# Mutating a minibinder against FliS

The target is the flagellar secretion chaperone FliS.

Target sequence: MFTARAGIAQYQQVGNQSVTYADPWQLIGMLFDGALDRVAQARHAMQIGQIAVKGERIGKAISILEGLRGSLNHELDPQFAGNLDALYEYMQRRLLEASLHNAEQALDEVARLLRELKSGWDAIPQEARDVGRHQAEQRGTHD

Starting binder: DEDEDETEDEREERRRARRTVRFFLHFVRAAKRIAKEDPLAARIVAFVIGAYKEEVRELLRTDPKLRRLVKRVFREARKAHEEELRQ

Structure prediction before any mutation:
Amino acid sequence: MFTARAGIAQYQQVGNQSVTYADPWQLIGMLFDGALDRVAQARHAMQIGQIAVKGERIGKAISILEGLRGSLNHELDPQFAGNLDALYEYMQRRLLEASLHNAEQALDEVARLLRELKSGWDAIPQEARDVGRHQAEQRGTHD
Amino acid sequence: DEDEDETEDEREERRRARRTVRFFLHFVRAAKRIAKEDPLAARIVAFVIGAYKEEVRELLRTDPKLRRLVKRVFREARKAHEEELRQ
Repeated sequence: MFTARAGIAQYQQVGNQSVTYADPWQLIGMLFDGALDRVAQARHAMQIGQIAVKGERIGKAISILEGLRGSLNHELDPQFAGNLDALYEYMQRRLLEASLHNAEQALDEVARLLRELKSGWDAIPQEARDVGRHQAEQRGTHD
Repeated sequence: DEDEDETEDEREERRRARRTVRFFLHFVRAAKRIAKEDPLAARIVAFVIGAYKEEVRELLRTDPKLRRLVKRVFREARKAHEEELRQ
């Protein structure tokens, strides 16, 4: 199904049991981290004049955001999902501006927004995310 | 870089982006608080972001408790967000 294919496909290529070990919660967090990594790498490439590397890293970040957009569930609360979609789209436009104009501030803004989203995503205890593994002792959950 | 002098439309888009992130954080906090009573509330965050999309469609059709839980989490998130905006 799994319209986040552009951003998740490589994680699902782990043999014939990718569905069994893939934690969708963990996969989304990895997409946030992947986008953050590419933005940081693009920022560095921009500072040292590596134009081709900058463009490639920004393109990757845009692709990851497209995967996040495609994965959104609009059925639970269409307004909130639409707002998240617009947020991701805003980030994609800022990334393009950064690439076209060497705008470091646009990269920094996208990184800040992604870090805030990631911090919220990581704040949920692990045992709550793994419903099938919900034991009486919750293994000292972390945020 | 000569475009760093933002238009009003661009400022509005930035404000909307910030409000969306802040609402997301309130949404996560509400889900986390309610999860102390019903752990399924924590998974609602993943449901919105797109994890478990197929399971969510089926559960919403067949589980009125899930539908009420979703409404509760969003209501609490909206309340907290509106309180923040009044400051």

All structures and binding effects described here were predicted by computation, and none was measured.

## The binder's first two helices

The first mutant, Phe23Trp, was predicted to be harmful. In the parent, meaning the best design so far, Phe23 on helix 1 rested against the target's Phe80. Tryptophan also reached Gln79 and Asn83, but binder Val28 and Val56 lost their packing. The larger ring may have disturbed the fit elsewhere.

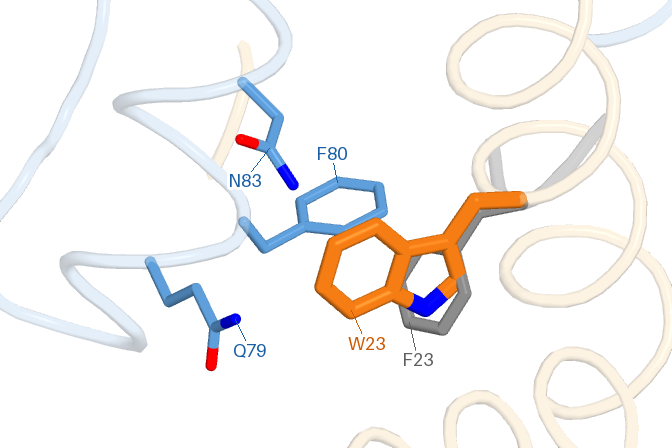
Phe23Trp beside target Gln79, Phe80 and Asn83, with the old side chain gray, the new one orange and the target's residues blue. Dashes in these pictures mark polar contacts in a single prediction; only those that persist from model to model count as bonds in the text.

Arg14Ala with Phe27His came out as very harmful in the prediction. Alanine gave up a salt bridge to target Glu109, although it also removed a positive charge near Arg94. The more polar histidine still met target Phe80, but the binder shifted and helix 1 lost some packing. Either mutation could have been responsible.

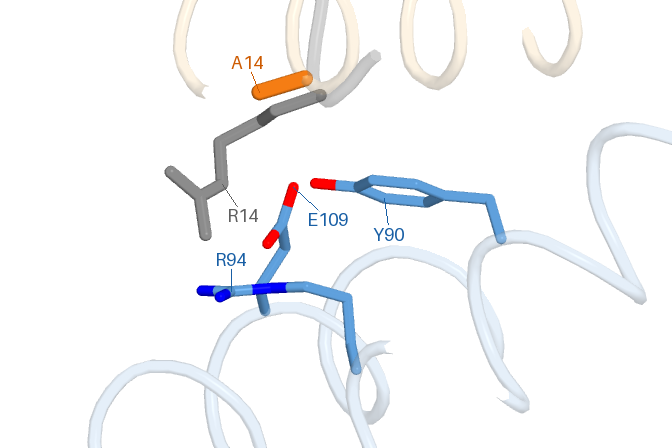
Arg14Ala with target Tyr90, Arg94 and Glu109.

Ala46Ile, on helix 2, was predicted to be harmless, with no advantage. Alanine had touched target Trp25, whereas isoleucine met Trp121 and Ile124. Binder Arg43 gained contact with Ala128 while Val28 lost Ile124, suggesting an even trade. The parent stayed.

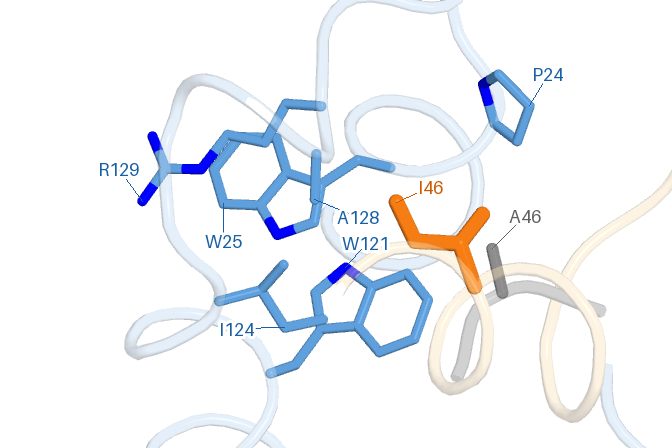
Ala46Ile among target Trp25, Trp121 and Ile124.

For Phe24Arg with Gly50Glu, the predicted effect was severely harmful. Phe24 had lain against target Phe80, Leu117 and Gly120, while Gly50, in the loop after helix 2, only grazed Ser71 and Asn73. The mutant could not be placed reliably on the target. A charge in a hydrophobic site was a plausible cause, though losing the loop's flexible glycine could also have mattered.

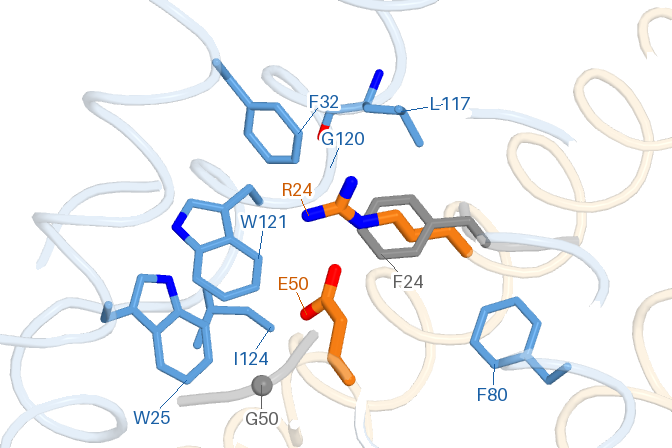
Phe24Arg and Gly50Glu laid onto the parent's pose, with target Phe80, Leu117, Gly120 and Trp121.

## Helix 2 and its neighbours

Arg43Val with Val56Ala was predicted to be helpful, and this mutant became the parent. On helix 2, Arg43 had only brushed target Trp25 and Arg129, whereas valine settled against Gly132. On helix 3, alanine gave up Val56's contact with target Leu76. Binder Tyr52 and Glu55 newly reached Arg133 and Ala136. Shorter side chains may have let that target helix approach, but neither mutation was tested alone.

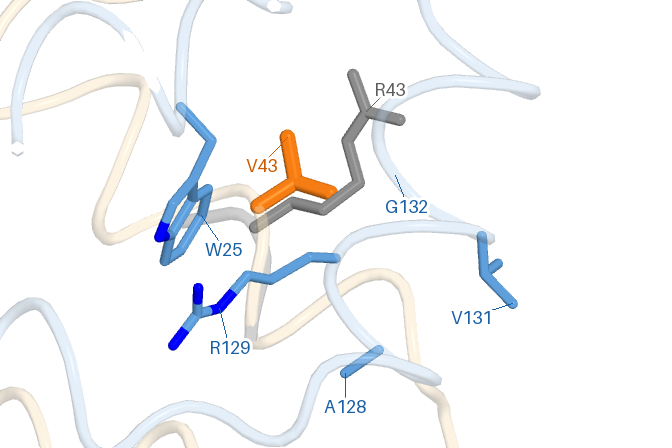
Arg43Val with target Trp25, Arg129, Val131 and Gly132.

The prediction for Leu40Ala was harmless, and the parent was retained. Both side chains on helix 2 merely skimmed target Gln135, so there was probably little to lose. Elsewhere, binder Lys53 gained a hydrogen bond to the Gly70 backbone, while Phe47, Tyr52 and Glu55 gave up contacts.

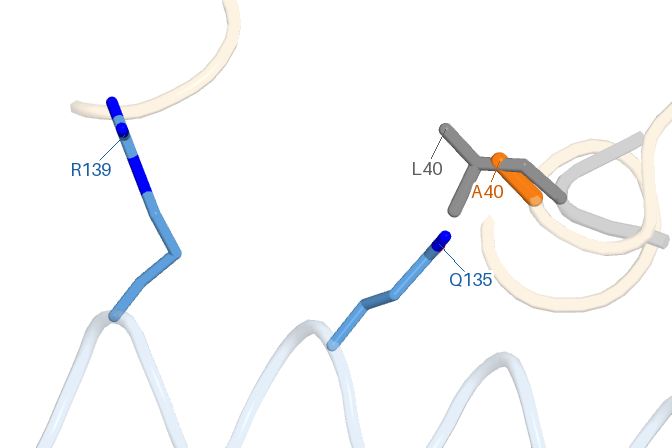
Leu40Ala near target Gln135 and Arg139.

Phe23Tyr with Pro39Glu was also predicted to be harmless and was not kept. Tyrosine preserved the contact with target Phe80, and glutamate, just before helix 2, added Ala128 to proline's contact with Val131. The binder shifted, gaining hydrophobic packing on target Leu84 and Leu113 but losing the salt bridge from its Arg14. These changes may have offset each other.

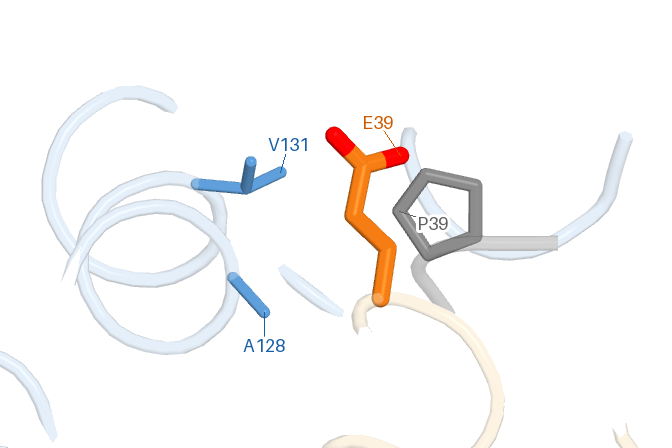
Pro39Glu with target Ala128 and Val131.

Phe47Tyr left the parent in place, its predicted effect being harmless. Phe47, on helix 2, had packed against target Leu76 and made a backbone hydrogen bond to Asn73. Tyrosine held both only loosely, but binder Leu40 and Leu59 gained contacts around target Ala136, perhaps compensating.

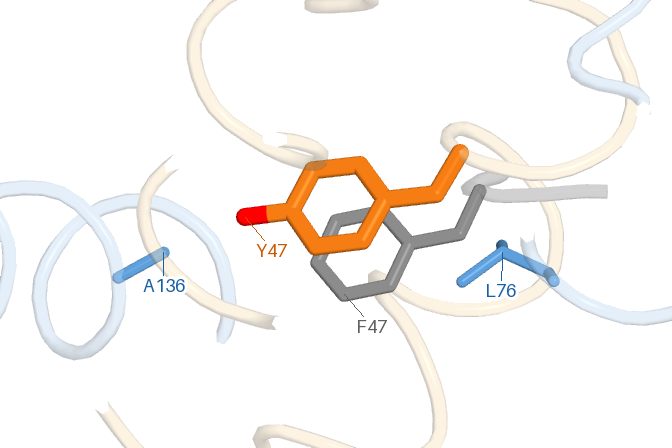
Phe47Tyr with target Leu76 and Ala136.

## Helix 1, helix 3 and the loop around position 51

Together, Phe24Ile and Tyr52Val were predicted to be strongly harmful. Isoleucine kept target Phe80 and Leu117 and exchanged Gly120 for Leu84. In the loop, Tyr52 had spanned target Pro24, Arg133 and Ala136, and valine held on to none of them. The binder shifted, and its Lys53 lost a hydrogen bond to the Leu72 backbone. Short, branched side chains apparently could not replace one or both rings.

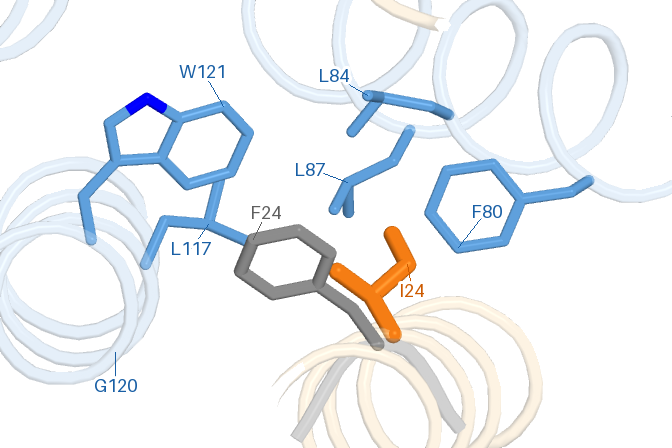
Phe24Ile among target Phe80, Leu84, Leu117 and Gly120.

Phe47Leu with Arg57Ile was harmful by prediction. Leucine still packed on target Leu76 but lacked the backbone hydrogen bond to Asn73. On helix 3, isoleucine could not replace arginine's salt bridge with target Glu75, and binder Lys53 again released Leu72. Since Phe47Tyr had lost the Asn73 bond without a net cost, the salt bridge was the likelier explanation, though unproven.

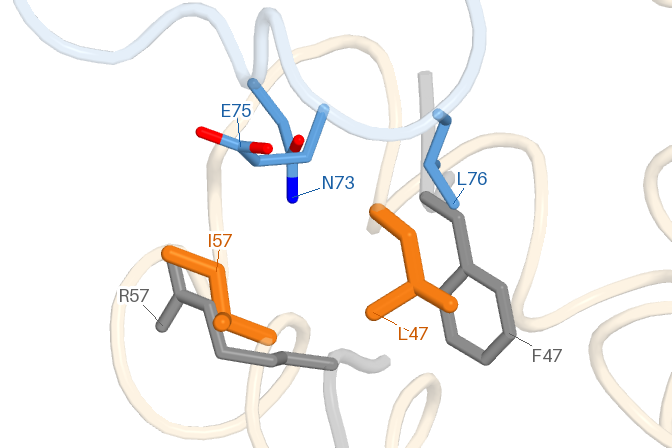
Phe47Leu and Arg57Ile with target Asn73, Glu75 and Leu76.

Val21Ile with Val28Trp, both on helix 1, gave a very harmful prediction. Isoleucine added target Leu113 to valine's contacts with Leu87, Glu116 and Leu117, and tryptophan added Trp121 to Gly120 and Ile124. However, binder Phe24 left Gly120 for Leu84, and Lys32 lost its hold on Ala123 and Pro125. A glycine lets another helix lie close, so extra bulk opposite target Gly120 may have wedged the two apart.

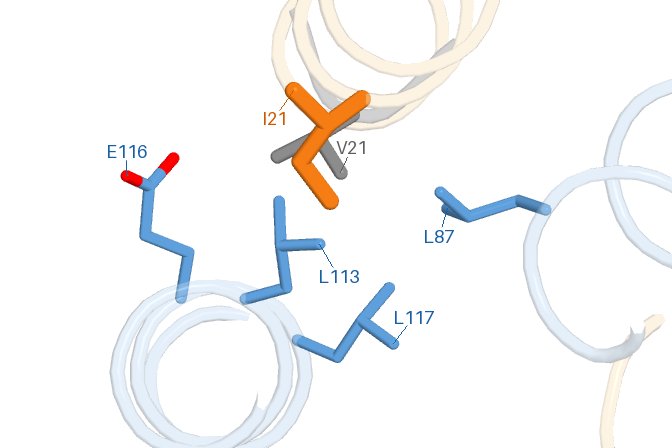
Val21Ile with target Leu87, Leu113, Glu116 and Leu117.

A harmful effect was predicted for Ala17Tyr with Glu58Leu. On helix 1, tyrosine extended alanine's contact with target Tyr90 to Ala86 and Leu87. Position 58, on helix 3, had no lasting target contact before or after. The contacts did not explain the decline.

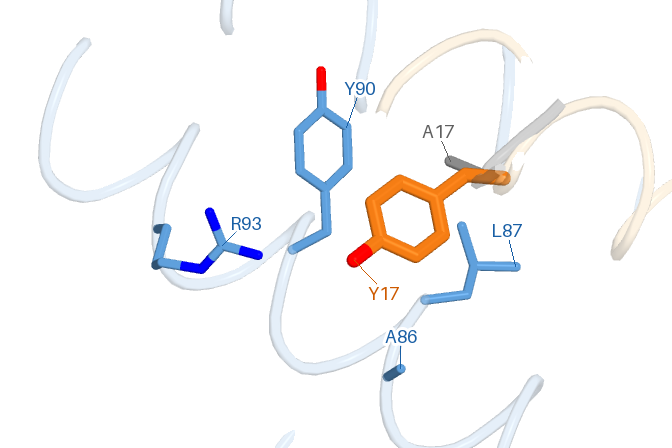
Ala17Tyr with target Ala86, Leu87, Tyr90 and Arg93.

Val45Ala with Ala51Leu was likewise predicted to be harmful. Shortening Val45 on helix 2 largely removed its packing on target Trp121, while leucine in the loop reached beyond Pro24 to Ile28. Binder Val48 also lost Leu76, and Lys32 lost Ala123. The added bulk seemingly did not make up for these losses, and may have contributed to them.

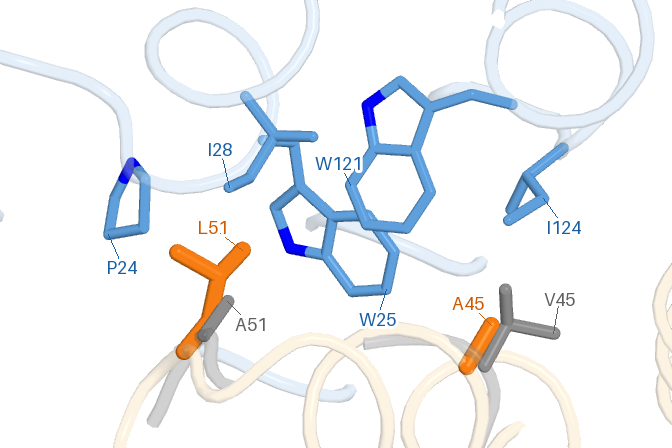
Ala51Leu and Val45Ala with target Pro24, Ile28, Trp121 and Ile124.

The combination of Phe24Met and Leu25Ile, on helix 1, was predicted to be harmful too. Methionine retained target Phe80 and Leu117 but not Gly120, and position 25 remained peripheral, near Glu116. Binder Val21 also lost Leu117. A flexible chain may have filled this site less well than a flat ring, although position 24 was never changed alone.

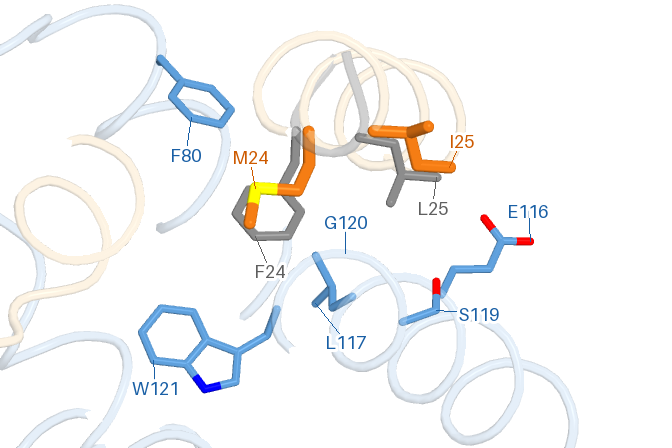
Phe24Met and Leu25Ile with target Phe80, Glu116, Leu117 and Gly120.

## The surface around the target's Trp121

Lys32Leu with Ala42Pro was predicted to be helpful and gave a new parent. Lys32, on helix 1, had hydrogen-bonded to the backbone of target Ala123 and packed along Ala123, Ile124 and Pro125, all of which leucine touched only lightly. Proline kept alanine's contact with target Ala128. The contacts offered no explanation for the gain. Proline might have stiffened the beginning of helix 2, but the two effects were not separated.

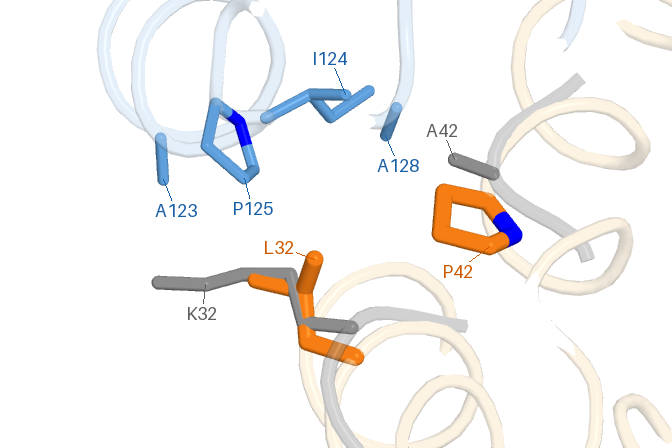
Lys32Leu and Ala42Pro with target Ala123, Ile124, Pro125 and Ala128.

Ile49Leu, on helix 2, brought a helpful predicted effect and was carried forward. Isoleucine had packed against target Ile28 and Trp121, and leucine kept both while reaching Phe32. Binder Val43 and Leu60 also gained packing, although backbone hydrogen bonds to target Ser71 and Asn73, from positions 49 and 47, disappeared. Leucine branches farther from the backbone, which probably suited this hydrophobic pocket better.

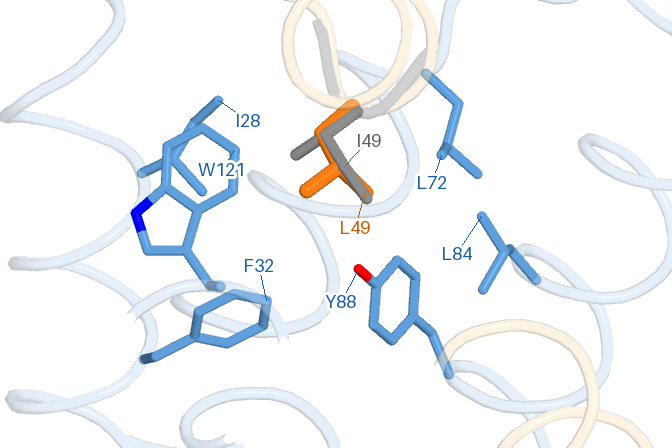
Ile49Leu among target Ile28, Phe32, Leu72 and Trp121.

## The whole interface

The best design combined Lys32Leu, Ala42Pro, Arg43Val, Ile49Leu and Val56Ala. It was predicted to be far better than the starting binder, with a confidently modelled interface.

Final binder: DEDEDETEDEREERRRARRTVRFFLHFVRAALRIAKEDPLAPVIVAFVLGAYKEEARELLRTDPKLRRLVKRVFREARKAHEEELRQ

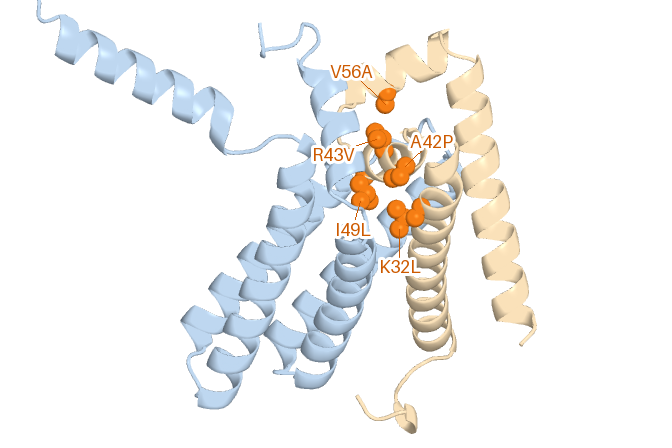
The final complex, with the target pale blue, the binder pale orange and the side chains that differ from the start as orange spheres.

The predictions favored a closely fitted hydrophobic centre. On binder helix 1, that meant Phe24 against target Phe80, Leu117 and Gly120, flanked by compact valines at 21 and 28 and phenylalanines at 23 and 27. On helix 2, it meant Val45 against target Trp121 and Leu49 reaching Ile28, Phe32 and Trp121, with Tyr52 in the following loop lying on Pro24 and Ala136. The favored designs also kept polar contacts around this centre: binder Arg57 with target Glu75, and Val48 and Lys53 with the backbone around Leu72 and Asn73.

Binder positions 40, 46 and 47 tolerated the substitutions tried singly. The predictions argued against tryptophan at 23 and against the mutants that replaced Phe24, put bulk at 28, shrank Val45 or Tyr52, or removed Arg57, though these last changes were all made in pairs. Larger side chains often touched more of FliS without improving predicted binding, and the one gain traced to a single mutation came from changing a side chain's shape at the same size.